The target is a DUF3253 domain-containing protein from Alphaproteobacteria, or possibly one domain of it: MTDPRAATLSLLAHRAPEATICPSEVARAISPDWRGAMPAVHFAIDGLVRDGLVRLSWKGQRLATRSGPYRIGHPDED

The starting binder is a nanobody, numbered sequentially along its chain: QVQLQESGGGLVQAGGSLRLSCAASGNTFSLHNMGWYRQAPGKEREFVAAILGRDTLVYADSVKGRFTISRDNAKNTVYLQMNSLKPEDTAVYYCASLGRAYWGQGTQVTVSS

In silico complex, binder last:
């Protein structure tokens, strides 16, 4: 699995419905050089946010934009 | 409040097929990501399939090519078509909303060899 978009959705779906994952977990799933994969992972996750397929958070707070550390979860329509 | 109800389980021989349904009722406005999970005796609940947003589908490796998830938005119902069933597929199958986790009560699927 080398597509960061597909890897993100698969990892997230395989967890409990309310769970979150971190972007480094996605990077490690698609490349042995996970640090080198991080820019592609961030780019793909930005697309997933635009498509409404994931939601970003940090320390329990929803993030509107990616700027710093974040976790990835299913969107939760409040 | 959302209520999810599975149906369509039963006893089937290996190689057979079943179609599960998950009907949603109540305040279903936000139910865009839905999934199926299963739990066999003595095992942890495991992911089976999900439909995310309009048409993004995700499957566990163990069911790819055999199971198909689909949705009828007019009926607020998600389906799991299960073909080429194996004894290893024997489990209670649950539907769930993803994100804010609402769960159904489960439906038993038993596959005899």
């Amino acid at each position: 699995m080398t597509d960061p978009r597909a890897a993100t959705l698969s990892l997230l779906a395989h967890r409990a419905p309310e769970a979150t994952i971190c972007p480094s977990e996605v990077a490690r799933a698609i490349s042995p050089d996970w640090r080198g994969a991080m820019p592609a992972v961030h780019f793909a996750i930005d697309g997933l946010v635009r498509d409404g397929l994931v939601r970003l958070s940090w320390k329990g707070q929803r993030l509107a934009t990616r700027s710093g550390p974040y976790r990835i979860g299913h969107p939760d329509e409040d | 409040q959302v209520q999810l109800q599975e149906s369509g389980g039963g006893l089937v021989q290996a190689g057979g097929s079943l179609r599960l349904s998950c009907a949603a009722s109540g305040n279903t406005f936000s139910l865009h990501n839905m999934g199926w999970y299963r739990q066999a005796p003595g095992k942890e609940r495991e992911f089976v399939a999900a439909i995310l947003g309009r048409d993004t589908l995700v499957y566990a490796d163990s069911v790819k090519g055999r199971f198909t998830i689909s949705r009828d938005n007019a009926k607020n119902t998600v389906y799991l078509q299960m073909n080429s069933l194996k004894p290893e597929d024997t489990a209670v199958y649950y539907c769930a909303s993803l994100g804010r986790a609402y769960w159904g009560q489960g439906t038993q699927v038993t596959v005899s060899s």

The site combines a helical face of the target (Leu9, Ser10, Ala13, His14) with loops carrying Pro17, Leu53 and His74 through Glu77. At the start, the binder's CDR2 and framework Phe47 lie against the helix, while CDR3 and framework Tyr37 and Trp103 surround target Pro17. All structures here are modeled, and every statement about binding is a prediction drawn from them, not a measurement.

The first variant combines L98I and A101V in CDR3, where both original residues rest on target Pro17 and Leu98 also meets His74. It ranks far worse than the start. No reliable pose emerges; two β-branched side chains may fit poorly around the proline.

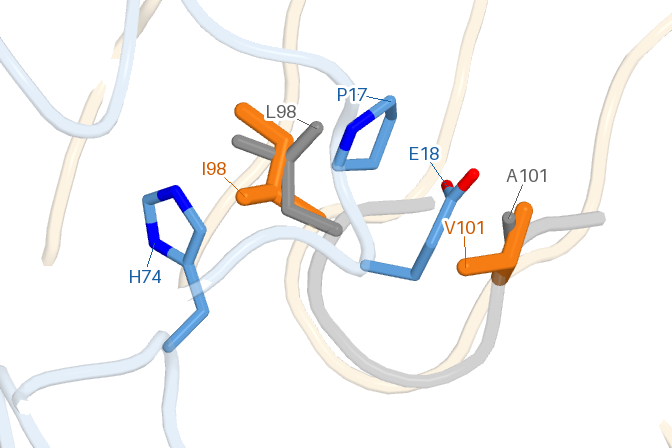
L98I and A101V near target Pro17, Glu18 and His74, with old side chains gray, new ones orange and target residues blue. Only one of the repeated predictions is pictured each time, with dashes for its possible hydrogen bonds; a bond that most other predictions lack is treated as absent in the text.

Pairing L98I with A101M alters the same contacts with Pro17 and His74. Predicted affinity falls steeply, again without a dependable pose. The shared isoleucine is a suspect, but both variants also enlarge Ala101.

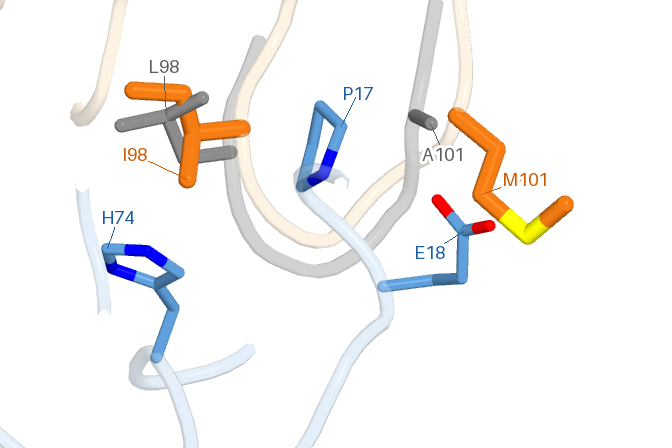
L98I and A101M beside target Pro17, Glu18 and His74.

In CDR2, T56I replaces a threonine that only grazes target Leu9 and Leu53. The variant is a better predicted binder and becomes the running best. Ile56 packs against both leucines, which probably prefer its larger, wholly nonpolar side chain to one bearing a hydroxyl.

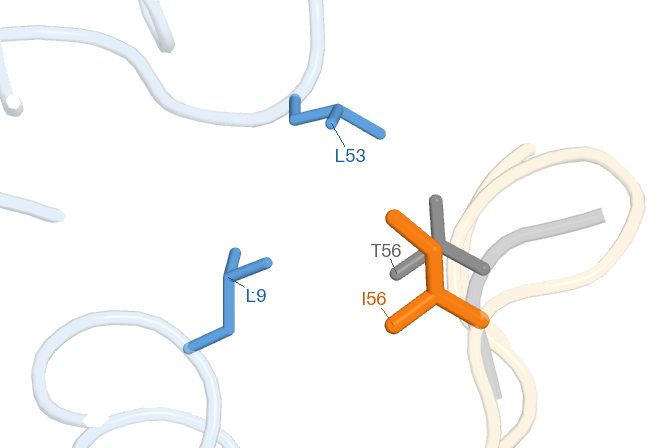
T56I with target Leu9 and Leu53.

H32K changes a CDR1 histidine with no consistent contact, and V58I a CDR2 valine lying on target Ser10 and Ala13. Together they outperform the running best in silico, and both are kept. Ile58 additionally reaches Leu9 and Lys32 brushes Glu77, although binder Asn33 loses a hydrogen bond to target His74. Either the added nonpolar contact or a positive charge near the acidic tail could be responsible.

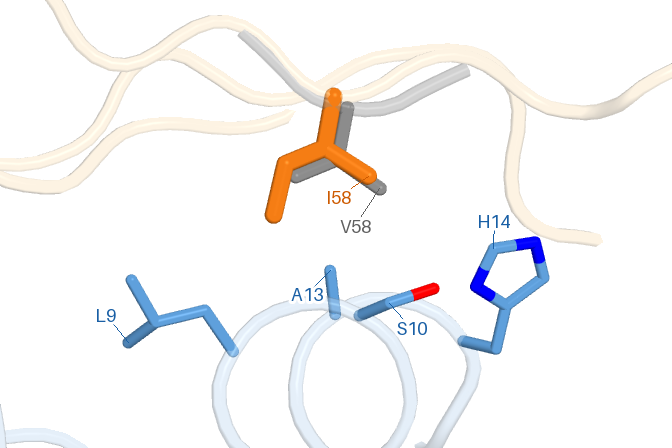
V58I against target Leu9, Ser10, Ala13 and His14.

Back in CDR3, R100L and A101S replace an arginine resting on target Asp76 and an alanine on Pro17 and Glu18. By the model, this variant is much less likely to bind. Leu100 spreads over Asp76, Glu77 and Asp78, Ser101 hydrogen-bonds to Glu18 but leaves Pro17, and binder Lys32 gains a backbone hydrogen bond to Asp76. These gains may not repay losing a proline contact and putting leucine among carboxylates.

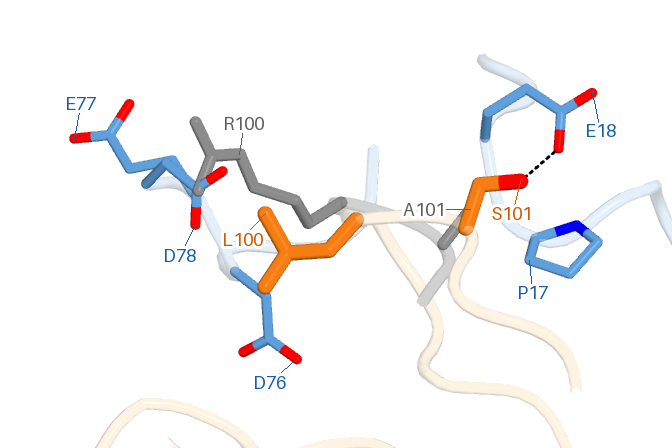
R100L and A101S with target Pro17, Glu18, Asp76, Glu77 and Asp78.

N33H alters a CDR1 asparagine in light contact with target Pro75 and Glu77. Predicted affinity is essentially unchanged, and Asn33 stays. The histidine settles on Pro75 but no longer meets Glu77, apparently an even trade.

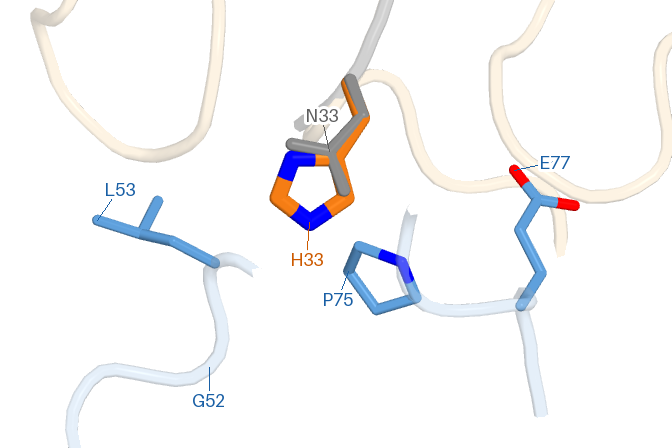
N33H near target Gly52, Leu53, Pro75 and Glu77.

S97D and L98R put charges into CDR3, where the serine skims target Pro17 and the leucine covers Pro17 and His74. The result is a far poorer predicted binder. With no trustworthy pose, one can only suppose that charges beside the proline ring are costly.

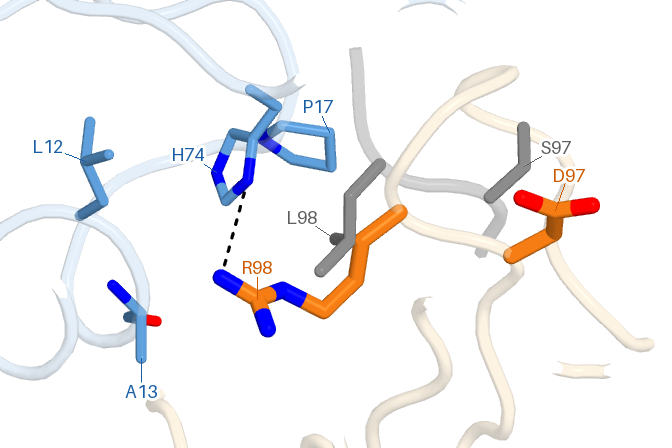
S97D and L98R near target Leu12, Ala13, Pro17 and His74.

G53D and I58Y change a CDR2 glycine just touching target Leu53 and the isoleucine on Leu9, Ser10 and Ala13. The variant ranks level with the running best and is not adopted. Both positions keep their partners, and binder Arg54 and Arg100 gain hydrogen bonds involving backbone at target Asp51 and Asp76. Binder Leu52 and Ile56, however, come off target Leu9, which may cancel the benefit.

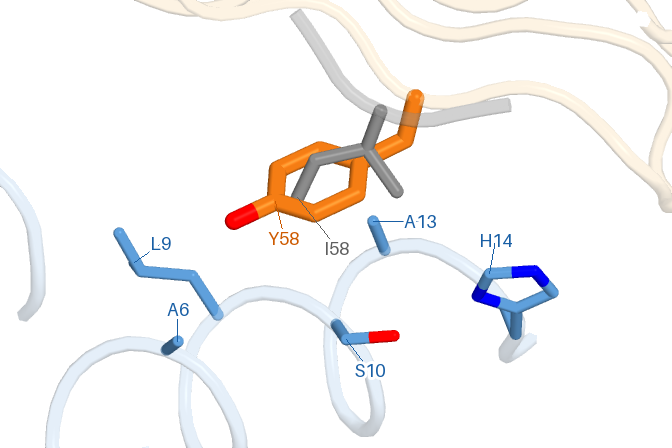
I58Y beside target Ala6, Leu9, Ser10, Ala13 and His14.

L98R alone replaces the leucine spanning target Pro17 and His74. It underperforms by a wide margin in silico. Arg98 holds His74 but loses Pro17, suggesting that a long, charged chain cannot reproduce leucine's compact nonpolar fit.

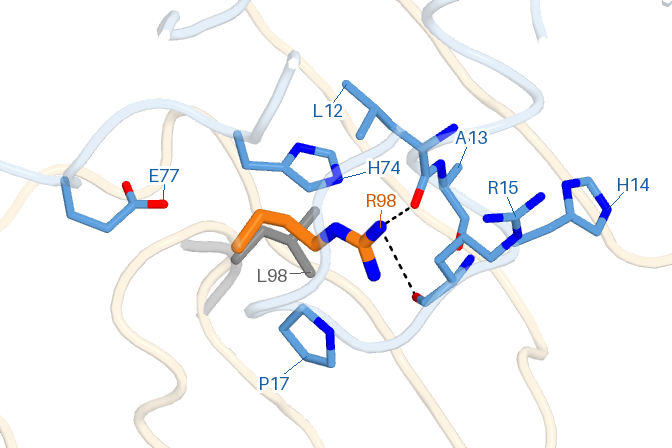
L98R among target Leu12, Ala13, His14, Arg15, Pro17, His74 and Glu77.

S97W enlarges the neighboring serine, which has only a glancing contact with target Pro17. This ranks worse. Trp97 merely brushes Pro17, Pro75, Glu77 and Asp78. Binder Asn33 and Arg100 gain hydrogen bonds, but Ile58 slips off target Leu9, so the bulky ring may shift the binder without finding a snug place itself.

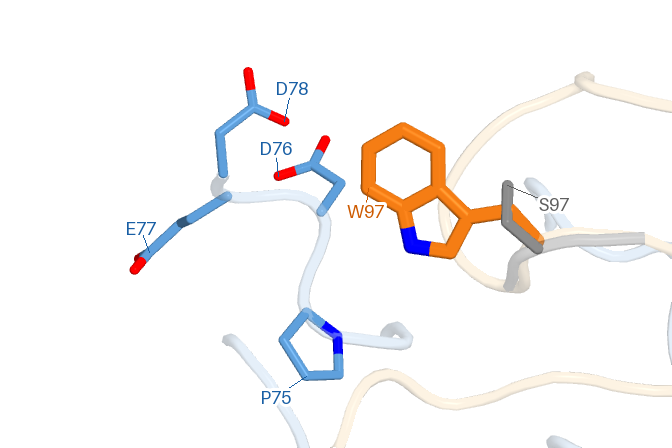
S97W with target Pro75, Asp76, Glu77 and Asp78.

N33W and R100N replace the asparagine skimming target Pro75 and Glu77 and the arginine on Asp76. Predicted affinity drops sharply. The model finds no convincing pose, leaving crowding by tryptophan and loss of the positive charge as untested explanations.

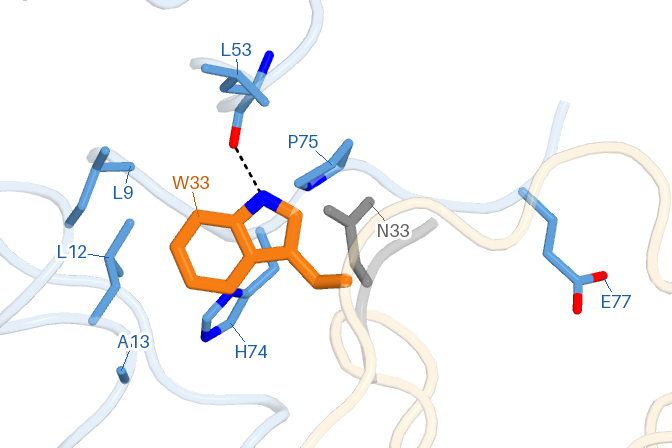
N33W near target Leu9, Leu12, Ala13, Leu53, His74, Pro75 and Glu77.

L98N swaps the leucine on target Pro17 and His74 for a polar residue of similar size. The variant ranks much worse. Like arginine, Asn98 retains only His74, and new packing and a hydrogen bond from binder Asn33 to that histidine do not compensate. Nonpolar contact with Pro17 seems to matter here.

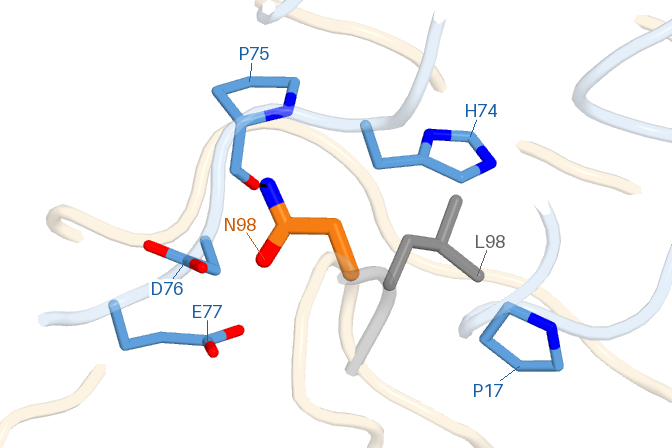
L98N beside target Pro17, His74, Pro75, Asp76 and Glu77.

F29W changes a CDR1 phenylalanine that makes no lasting target contact. The model rates it less likely to bind. Trp29 reaches target Glu77 while binder Arg100 leaves Asp76, plausibly a poor exchange on an acidic surface.

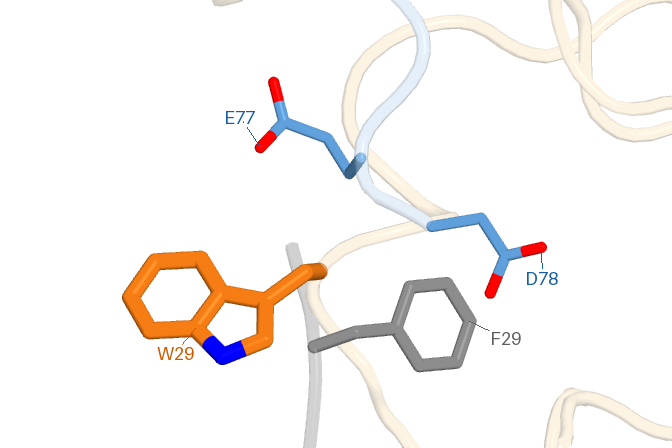
F29W with target Glu77 and Asp78.

F29S and L98F shrink that same non-contacting phenylalanine and enlarge the leucine on target Pro17 and His74. This is a much poorer predicted binder. Ser29 stays clear of the target and Phe98 keeps both partners, but binder Arg100 again leaves Asp76. The contacts hardly explain so large a drop; ring shape at 98 or lost internal support for CDR1 might.

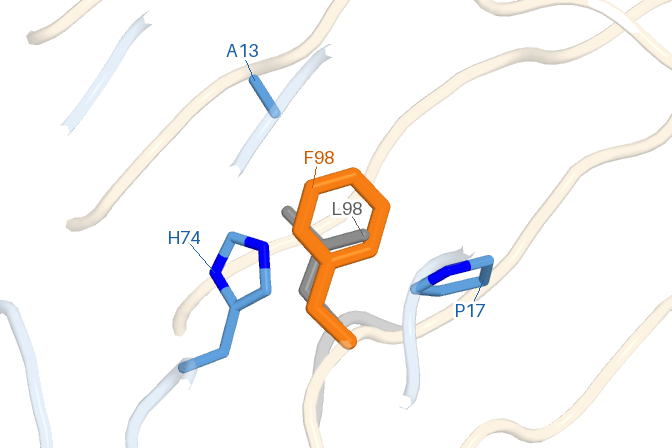
L98F against target Ala13, Pro17 and His74.

A50V and G53F enlarge two CDR2 residues that lightly touch target Ala13 and Leu53, respectively. Predicted affinity rises, and the running best takes on both. Val50 still only grazes Ala13, whereas Phe53 packs on target Gly52 and Leu53. Binder Arg54 now lies against target Asp51 and hydrogen-bonds to its backbone, though binder Leu52 leaves target Leu9. Wider coverage of this patch is a likely reason, but neither substitution is tested alone.

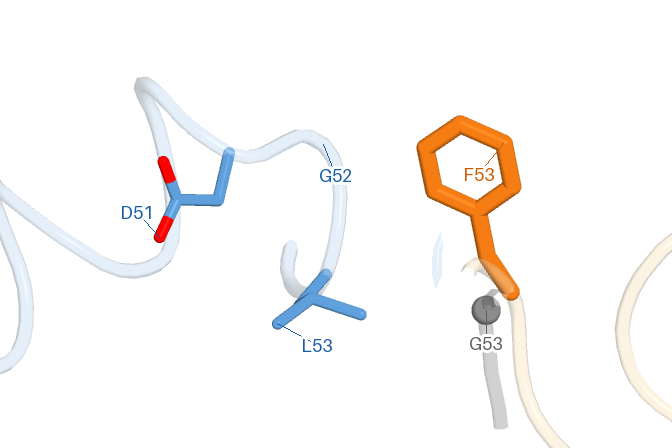
G53F with target Asp51, Gly52 and Leu53.

S30Y and S97D replace a CDR1 serine resting on target Glu77 and the CDR3 serine at the edge of Pro17. The pair underperforms heavily in silico. Neither new residue holds a contact, and binder Ala101 loses Pro17. Binder Asn33 and Tyr37 regain hydrogen bonds and Leu52 returns to target Leu9, but these apparently cannot offset the losses.

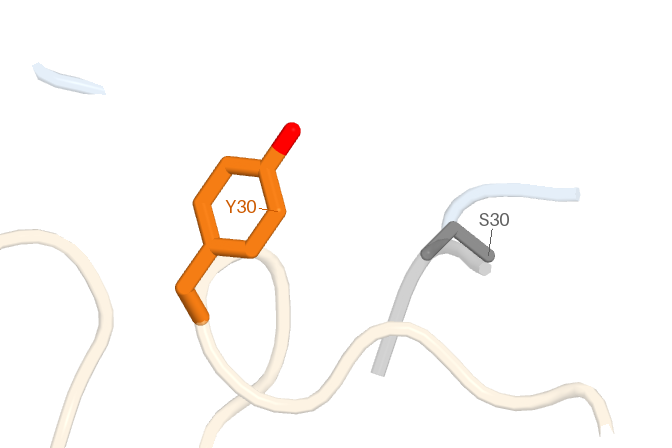
S30Y, with the old binder overlaid on the new pose and no target residue near enough to draw.

The best design overall carries H32K, A50V, T56I, V58I and G53F, and ranks far better than the start, with a confidently modeled interface: QVQLQESGGGLVQAGGSLRLSCAASGNTFSLKNMGWYRQAPGKEREFVAVILFRDILIYADSVKGRFTISRDNAKNTVYLQMNSLKPEDTAVYYCASLGRAYWGQGTQVTVSS

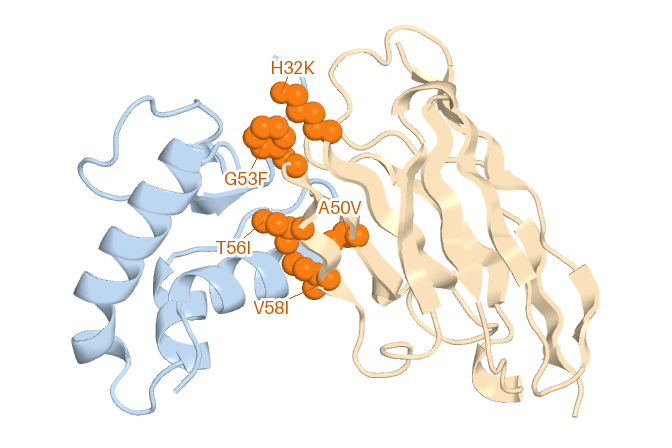
The final complex, with the target pale blue, the binder pale orange and side chains that differ from the start as orange spheres.

The predictions favor a binder that preserves the enclosure of target Pro17 by Tyr37, Ala96, Leu98, Ala101 and Trp103, along with the backbone hydrogen bond from Gly99. Leucine at 98 and small residues at 97 and 101 are the safest choices, since every variant altering them ranks worse, though 101 never changes alone.

On the helical side, framework Phe47 covers target Ala13 and His14, and the model favors larger hydrophobic CDR2 residues against target Leu9 and Leu53. Ile56 has the clearest support, while Ile58 and Phe53 arrive with partner substitutions. Toward the acidic residues, it favors keeping binder Arg54 at Asp51, Arg100 at Asp76 and Ser30 at Glu77. The things to avoid are polar or charged replacements for Leu98, tryptophan at 29 or 97, and extra hydrogen bonds gained at the expense of packing on target Pro17.